Student: The target is a PPM-type phosphatase domain-containing protein from Planctomycetia, possibly just one domain of it, and the binder is a nanobody.

The target sequence is MIQTYTFSAAGGHAVNEDAFVLCPTTDRGAWIVALADGQGGRAGGARAAQLACDVTTQHVTRGESLDWVEILTRADLAVAQDREAGFTTLIGLCVRADRVVGASCGDSAAVVMCGDQAPRVLTSRQYKNPPVGCGDASFVPFEMKLTVPWKLLAITDGVWKYAGWEHVWDCVARLSGTELIAELQSAARLALTGEFQDDFTVVLLENE

The starting nanobody is EVQLVESGGGLVQAGGSLRLSCVASGITGGLYRMAWYRQPPGNERDWVATINDAATAYADSVKGRFTVSRDNAKNTLYLQMNSLEPEDTATYYCWDREYEIWGQGTLVTVSS

In silico complex, binder last:
């Protein structure tokens, strides 16, 4: 059975411009994850991130399309048409017990570890593209077979930039659930103040 | 007809600043979704910054050093470039998303 854990907090400013959605599919055989790191200013960035996540999950949970590039392109167009929305990164994926399929734009990351194999970054092919909200964002698709036990971690750059990739990999290898998320938080917080330097968002799915 | 003309490029030493301008002519509704791109010598055109009515966004390599802005009274898009580095050397282009047009470009050379 797939277990889920989430944490999101603003860093350094009043408004958290990260957004995520984590929801089961109608048949409950899979989980949908959308993760967005809003850009370009407080209300506009937050609005872009939330709208991108909402549009992504509306199309998938209704069973309309399984082409992740097309799903996320619709999110890009919807954000672009909203004159109060700014810009955002976007990851959209569907994870089942035995596979993950999705696509992404920007520098938020999705990581998978199966058994005692080395972790793999599903989103490693970063584009130098305009962000979601421009109406012409490009999305990199990904797909991977999963063998239990596995962990899937979706994170904004406030996590991997400040905790460091080496520490993220160590946490995924050694820890599970709430302990994993707590260790990533501890690693990303400033030693003097305990504050995050950037918005910090983690979505963790595990199948044992 | 709609045209975009960039200006303000030139030779500058590392650590210096430049302000690029992109003047739009033939536009009747003002500027909306605009962007700056750059093409380093021998390389592909890379996204730099974008602006709409609600927000701005920047490539990681320029964040904190570059600022995009616009003045719709003058139909002009700006790029303020501070703390320039040799890797910022490129031809800079403005792009209008609504009309789907490019400017001709302005060359920026940053010497060490």

Where is the site?

Tutor: Mainly on two stretches of the target: A80 to F87, running from a helix through a loop into a strand, and a loop from K128 to D136. Numbering is sequential along each chain, without an antibody scheme. All structures and effects here are computed by comparing modelled interfaces, and none is measured.

Student: The first trial makes N52->I and D53->W in the nanobody's CDR2. What happens?

Tutor: The predicted effect is strongly negative. Originally, N52 hydrogen-bonds to the target's A85 backbone and rests against its F87, while D53 forms a salt bridge with its R83. Neither new side chain can reproduce those polar interactions. The variant has no reliable placement, and the mutations' effects cannot be separated.

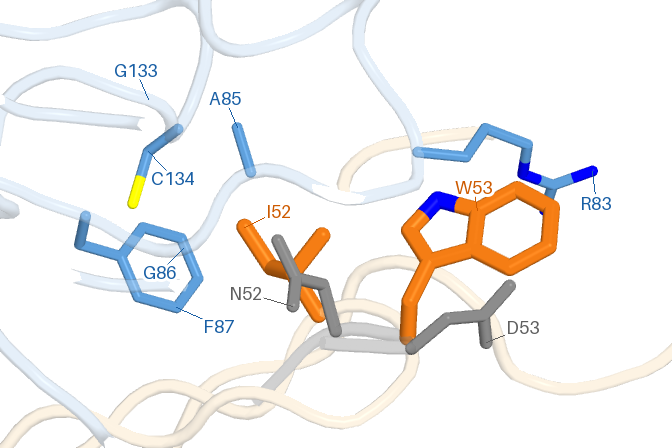
N52->I and D53->W are overlaid on the earlier pose near target R83, A85 and F87, with old side chains gray, new ones orange and target residues blue. In every panel, a dashed line is a polar contact in that particular model; a bond that most other predictions lack is treated as absent in the text.

Student: What about N52->D with R97->S?

Tutor: This variant is predicted to bind far more weakly, and its position is uncertain. Aspartate keeps asparagine's shape but cannot donate a side-chain hydrogen bond. In CDR3, serine may be too short to replace R97's bond to the target's C134 backbone. Either could matter.

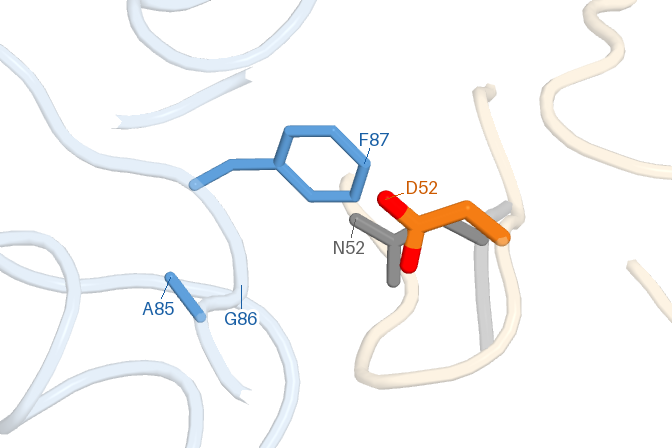
N52->D is overlaid on the earlier pose beside target A85, G86 and F87.

Student: And A55->D with R97->E?

Tutor: Again the predicted effect is large and negative, with no trustworthy pose. The binder's A55 nestles against target G40, G86 and F87, where a charge may be hard to accommodate. Glutamate at 97 reverses the charge near the target's acidic D136. Both explanations are plausible, but neither is isolated.

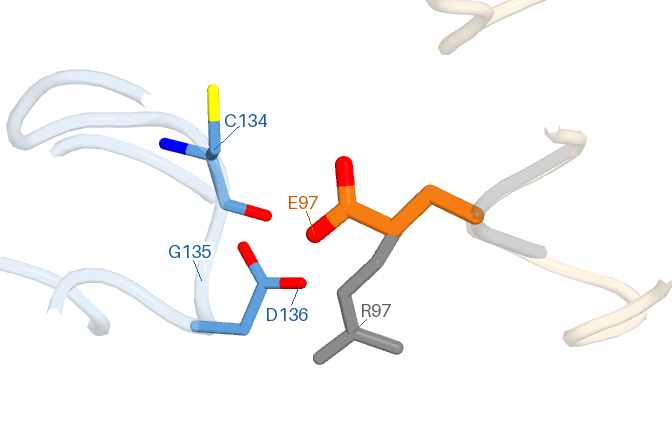
R97->E is overlaid on the earlier pose near target C134, G135 and D136.

Student: How does N52->V do alone?

Tutor: It is predicted to bind more weakly. Valine could in principle lie against the target's F87, but its side chain cannot hydrogen-bond to A85. No dependable pose emerges, so the importance of that bond is an inference.

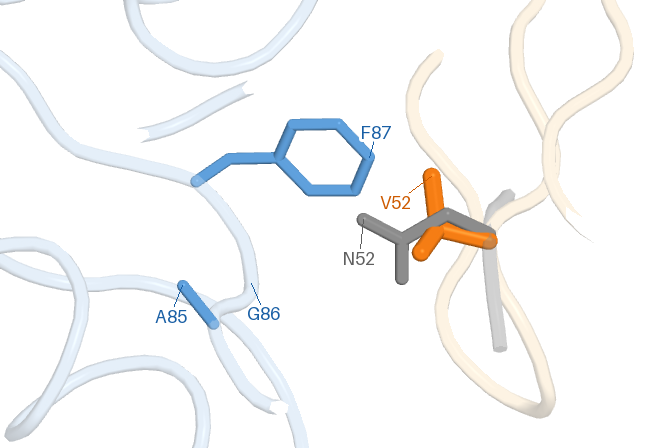
N52->V is shown with target A85, G86 and F87.

Student: And N52->W?

Tutor: The predicted effect is strongly negative, and the pose unresolved. A bulky indole probably cannot fit where asparagine meets the target's A85 and F87. Taken together, the variants suggest this position needs a compact hydrogen-bond donor.

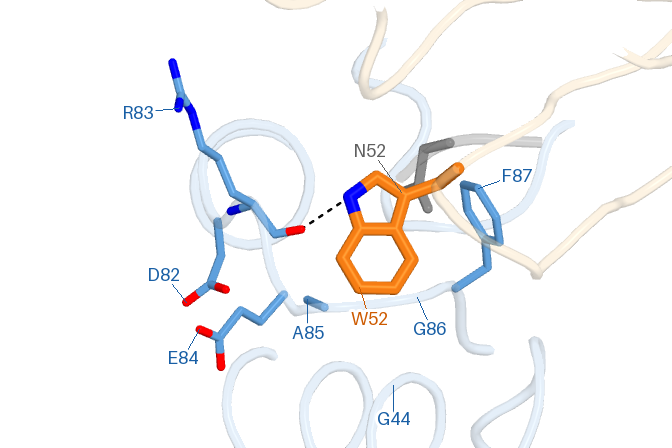
N52->W is shown with the target's D82 to F87 stretch and G44.

Student: What does D53->K do?

Tutor: The nanobody is predicted to bind more weakly. Lysine replaces the salt-bridge partner of target R83 with a like charge. Repulsion is a reasonable guess, though the new contacts are uncertain.

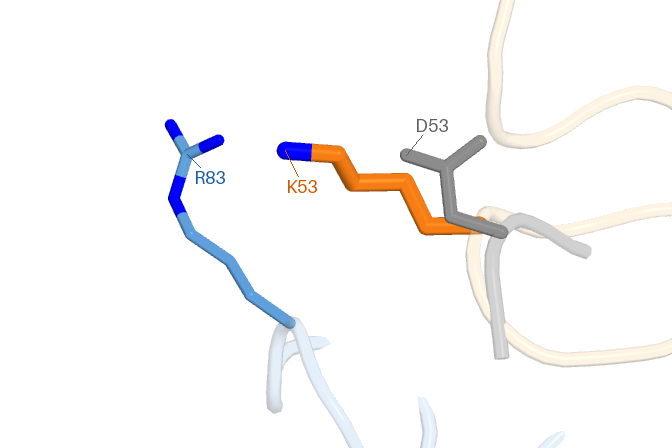
D53->K is shown with target R83.

Student: How about A57->G, also in CDR2?

Tutor: Binding is predicted to be much weaker, with no convincing placement. Alanine's methyl touches the target's F87. Glycine removes it and makes the backbone more flexible, and either change might unsettle the fit around that ring.

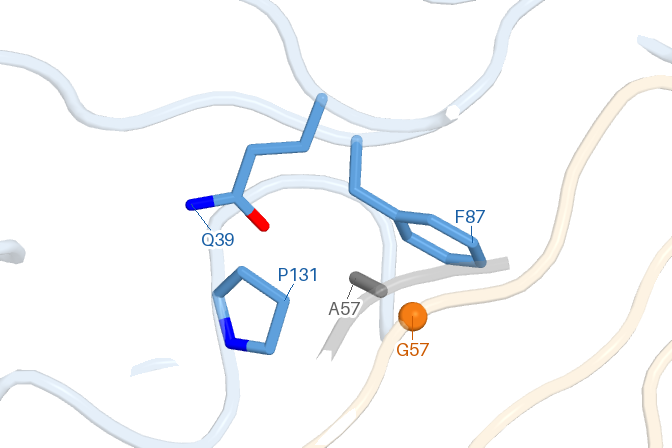
A57->G is shown with target Q39, F87 and P131.

Student: Suppose D53->T is paired with A57->E.

Tutor: The predicted effect is negative. Threonine cannot form the salt bridge to target R83, and glutamate puts a charge where a methyl meets target F87. The pose is unreliable, and the pairing hides each mutation's share.

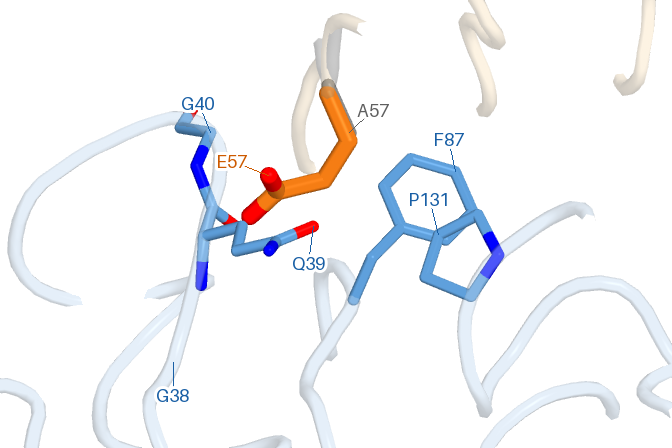
A57->E is overlaid on the earlier pose near target Q39, G40, F87 and P131.

Student: What about R33->K in CDR1, together with A57->N?

Tutor: That pair is predicted to bind more weakly. The binder's R33 only grazes target A80, and lysine preserves its charge. Asparagine brings a larger, polar group to the spot beside target F87. With no secure pose, neither can be singled out.

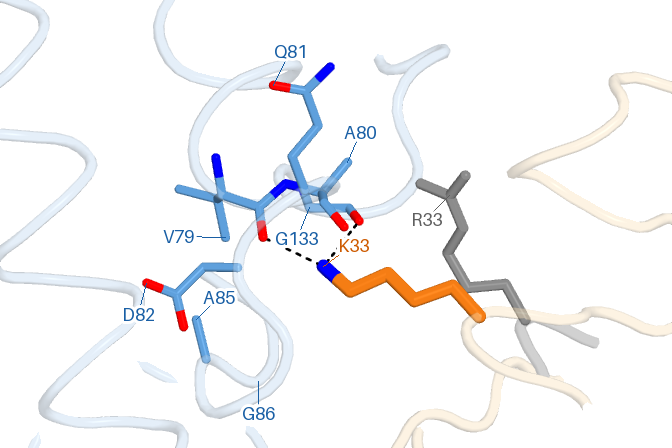
R33->K is shown with nearby target residues including A80, Q81 and G133.

Student: And D53->G by itself?

Tutor: Its predicted effect is negative, with the placement again in doubt. Glycine adds no opposing charge, so simply losing the salt bridge to target R83 may be costly. That fits every replacement tried at 53, although glycine also adds flexibility.

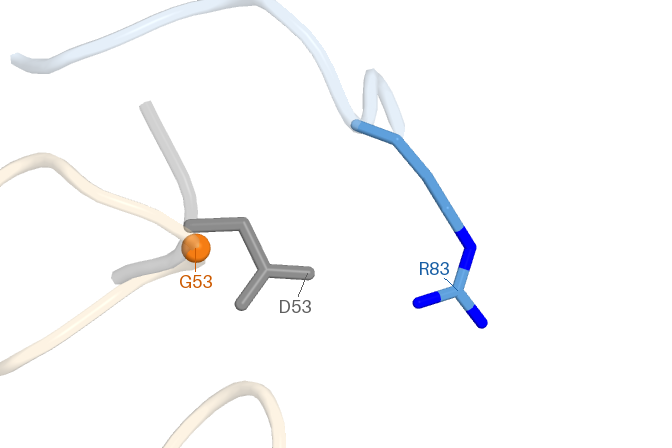
D53->G is shown with target R83.

Student: What comes of T50->A in CDR2?

Tutor: This design is predicted to bind more tightly and becomes the incumbent, the best so far. Threonine contacts target F87 and C134, whereas alanine keeps only F87. Fewer contacts do not explain a gain. Perhaps removing a hydroxyl and some bulk suits this largely nonpolar patch.

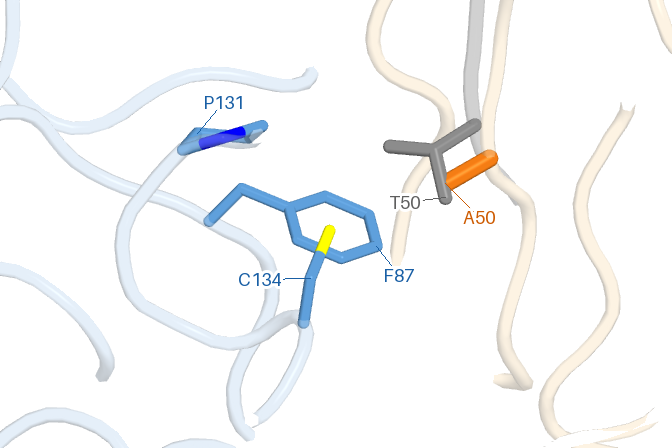
T50->A is shown with target F87, P131 and C134.

Student: With A50 in place, what does R33->L do?

Tutor: The predicted effect is positive, so L33 is carried forward too. In the A50 design, R33 touches target A80 and hydrogen-bonds to its backbone. Leucine gives up that bond but sits against A80, F87 and C134, a patch that plausibly prefers hydrocarbon to charge. The binder's Y32 also gains hydrogen bonds to the backbone of target A80 and D82, which may contribute.

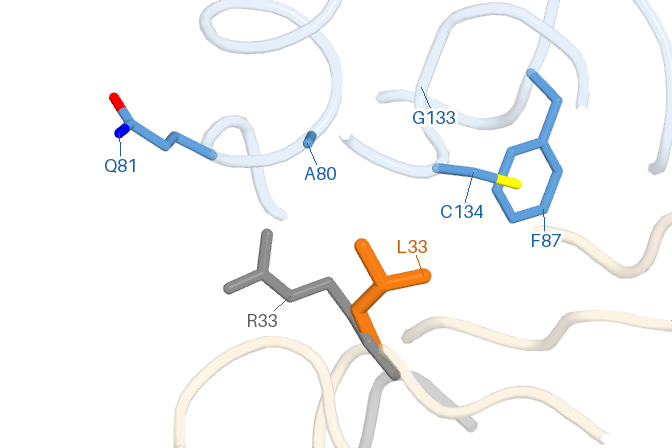
R33->L is shown with target A80, Q81, F87, G133 and C134.

Student: Next, Y32->F and A54->V go onto that incumbent. What is the result?

Tutor: Tighter binding is predicted, and both mutations are kept. Phenylalanine loses tyrosine's backbone hydrogen bonds, retains contact with target R83 and also lies against A80 and Q81. Valine meets target E84 and A85, as alanine does, with more nonpolar surface. Meanwhile the binder's A50 loses contact with F87. Closer packing may outweigh the losses, but neither mutation can be credited alone.

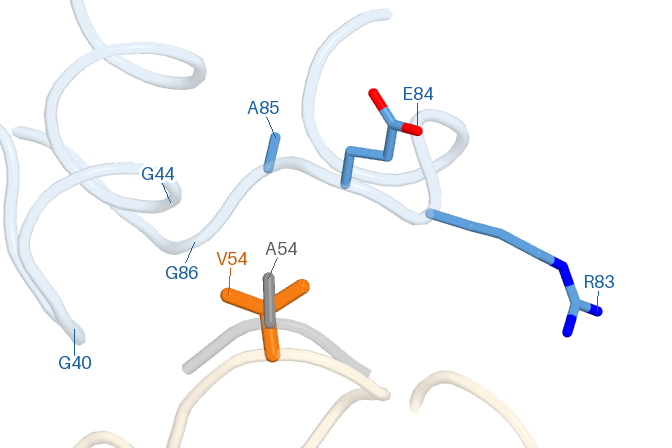
A54->V is shown with nearby target residues including R83, E84, A85 and G86.

Student: What if L33->R restores the arginine now?

Tutor: The predicted effect is negative, so leucine stays. Arginine regains its bond to the target's A80 backbone and touches A80 and Q81, but it misses F87 and C134, and the binder's F32 loses Q81. Covering the nonpolar patch appears to be worth more than that hydrogen bond.

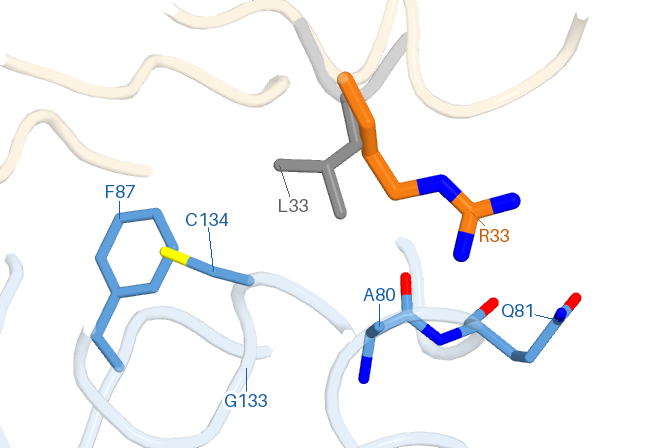
L33->R is shown with target A80, Q81, F87, G133 and C134.

Student: How does R97->Q fare?

Tutor: Compared with the incumbent, it is predicted to bind more weakly. By now R97 only brushes target L77, C134 and G135, and glutamine brushes just C134. Such faint contacts explain little. Arginine's reach or charge might help, since every replacement tried here gives up both.

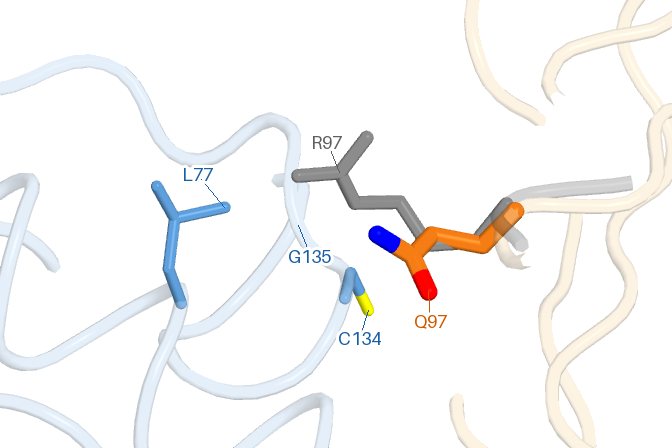
R97->Q is shown with target L77, C134 and G135.

Student: And F32->L with A55->L?

Tutor: The predicted effect is large and negative, leaving no credible pose. Leucine at 32 removes the flat ring lying against target A80, Q81 and R83. At 55, it may crowd the space that alanine occupies by target G40 and F87. Either or both could be responsible.

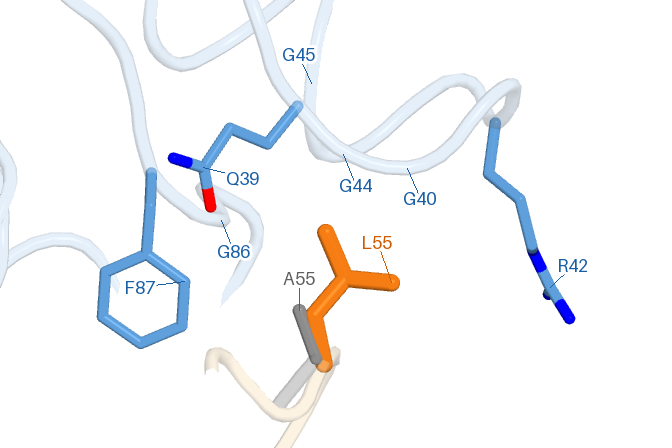
A55->L is shown with nearby target residues including G40, G44, G86 and F87.

Student: Which design comes out best overall?

Tutor: The one carrying Y32->F, R33->L, T50->A and A54->V. It is predicted to bind far more tightly than the start, with a confidently modelled interface.

Its sequence is EVQLVESGGGLVQAGGSLRLSCVASGITGGLFLMAWYRQPPGNERDWVAAINDVATAYADSVKGRFTVSRDNAKNTLYLQMNSLEPEDTATYYCWDREYEIWGQGTLVTVSS

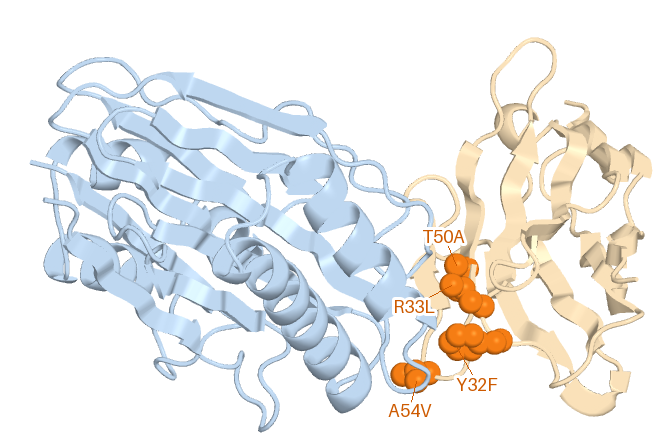
The final complex is shown with the target pale blue, the binder pale orange and the side chains that differ from the start as orange spheres.

Student: So what does this target want from a binder?

Tutor: The predictions favor nonpolar side chains gathered around its F87, with polar anchors alongside. On the binder, that means leucine at 33 to cover target A80, F87 and C134, and alanine at 50 and 57. Asparagine at 52 bonds to the target's A85 backbone, aspartate at 53 pairs with its R83, and arginine is preferred to glutamine at 97. F32 and V54 are favored as a pair, while the case for keeping A55 small rests only on double mutations.

The framework also contributes, though no trial tests it. The binder's W47 lies along target N129, P130, P131 and C134, its Y37 hydrogen-bonds to D136, and its D60 forms a salt bridge with K128, which also has the binder's like-charged K63 nearby.

The predictions argue against replacing the anchors at 52 and 53, putting arginine at 33 or stripping 57 to glycine. More tentatively, they discourage bulky or polar side chains at 55 and 57.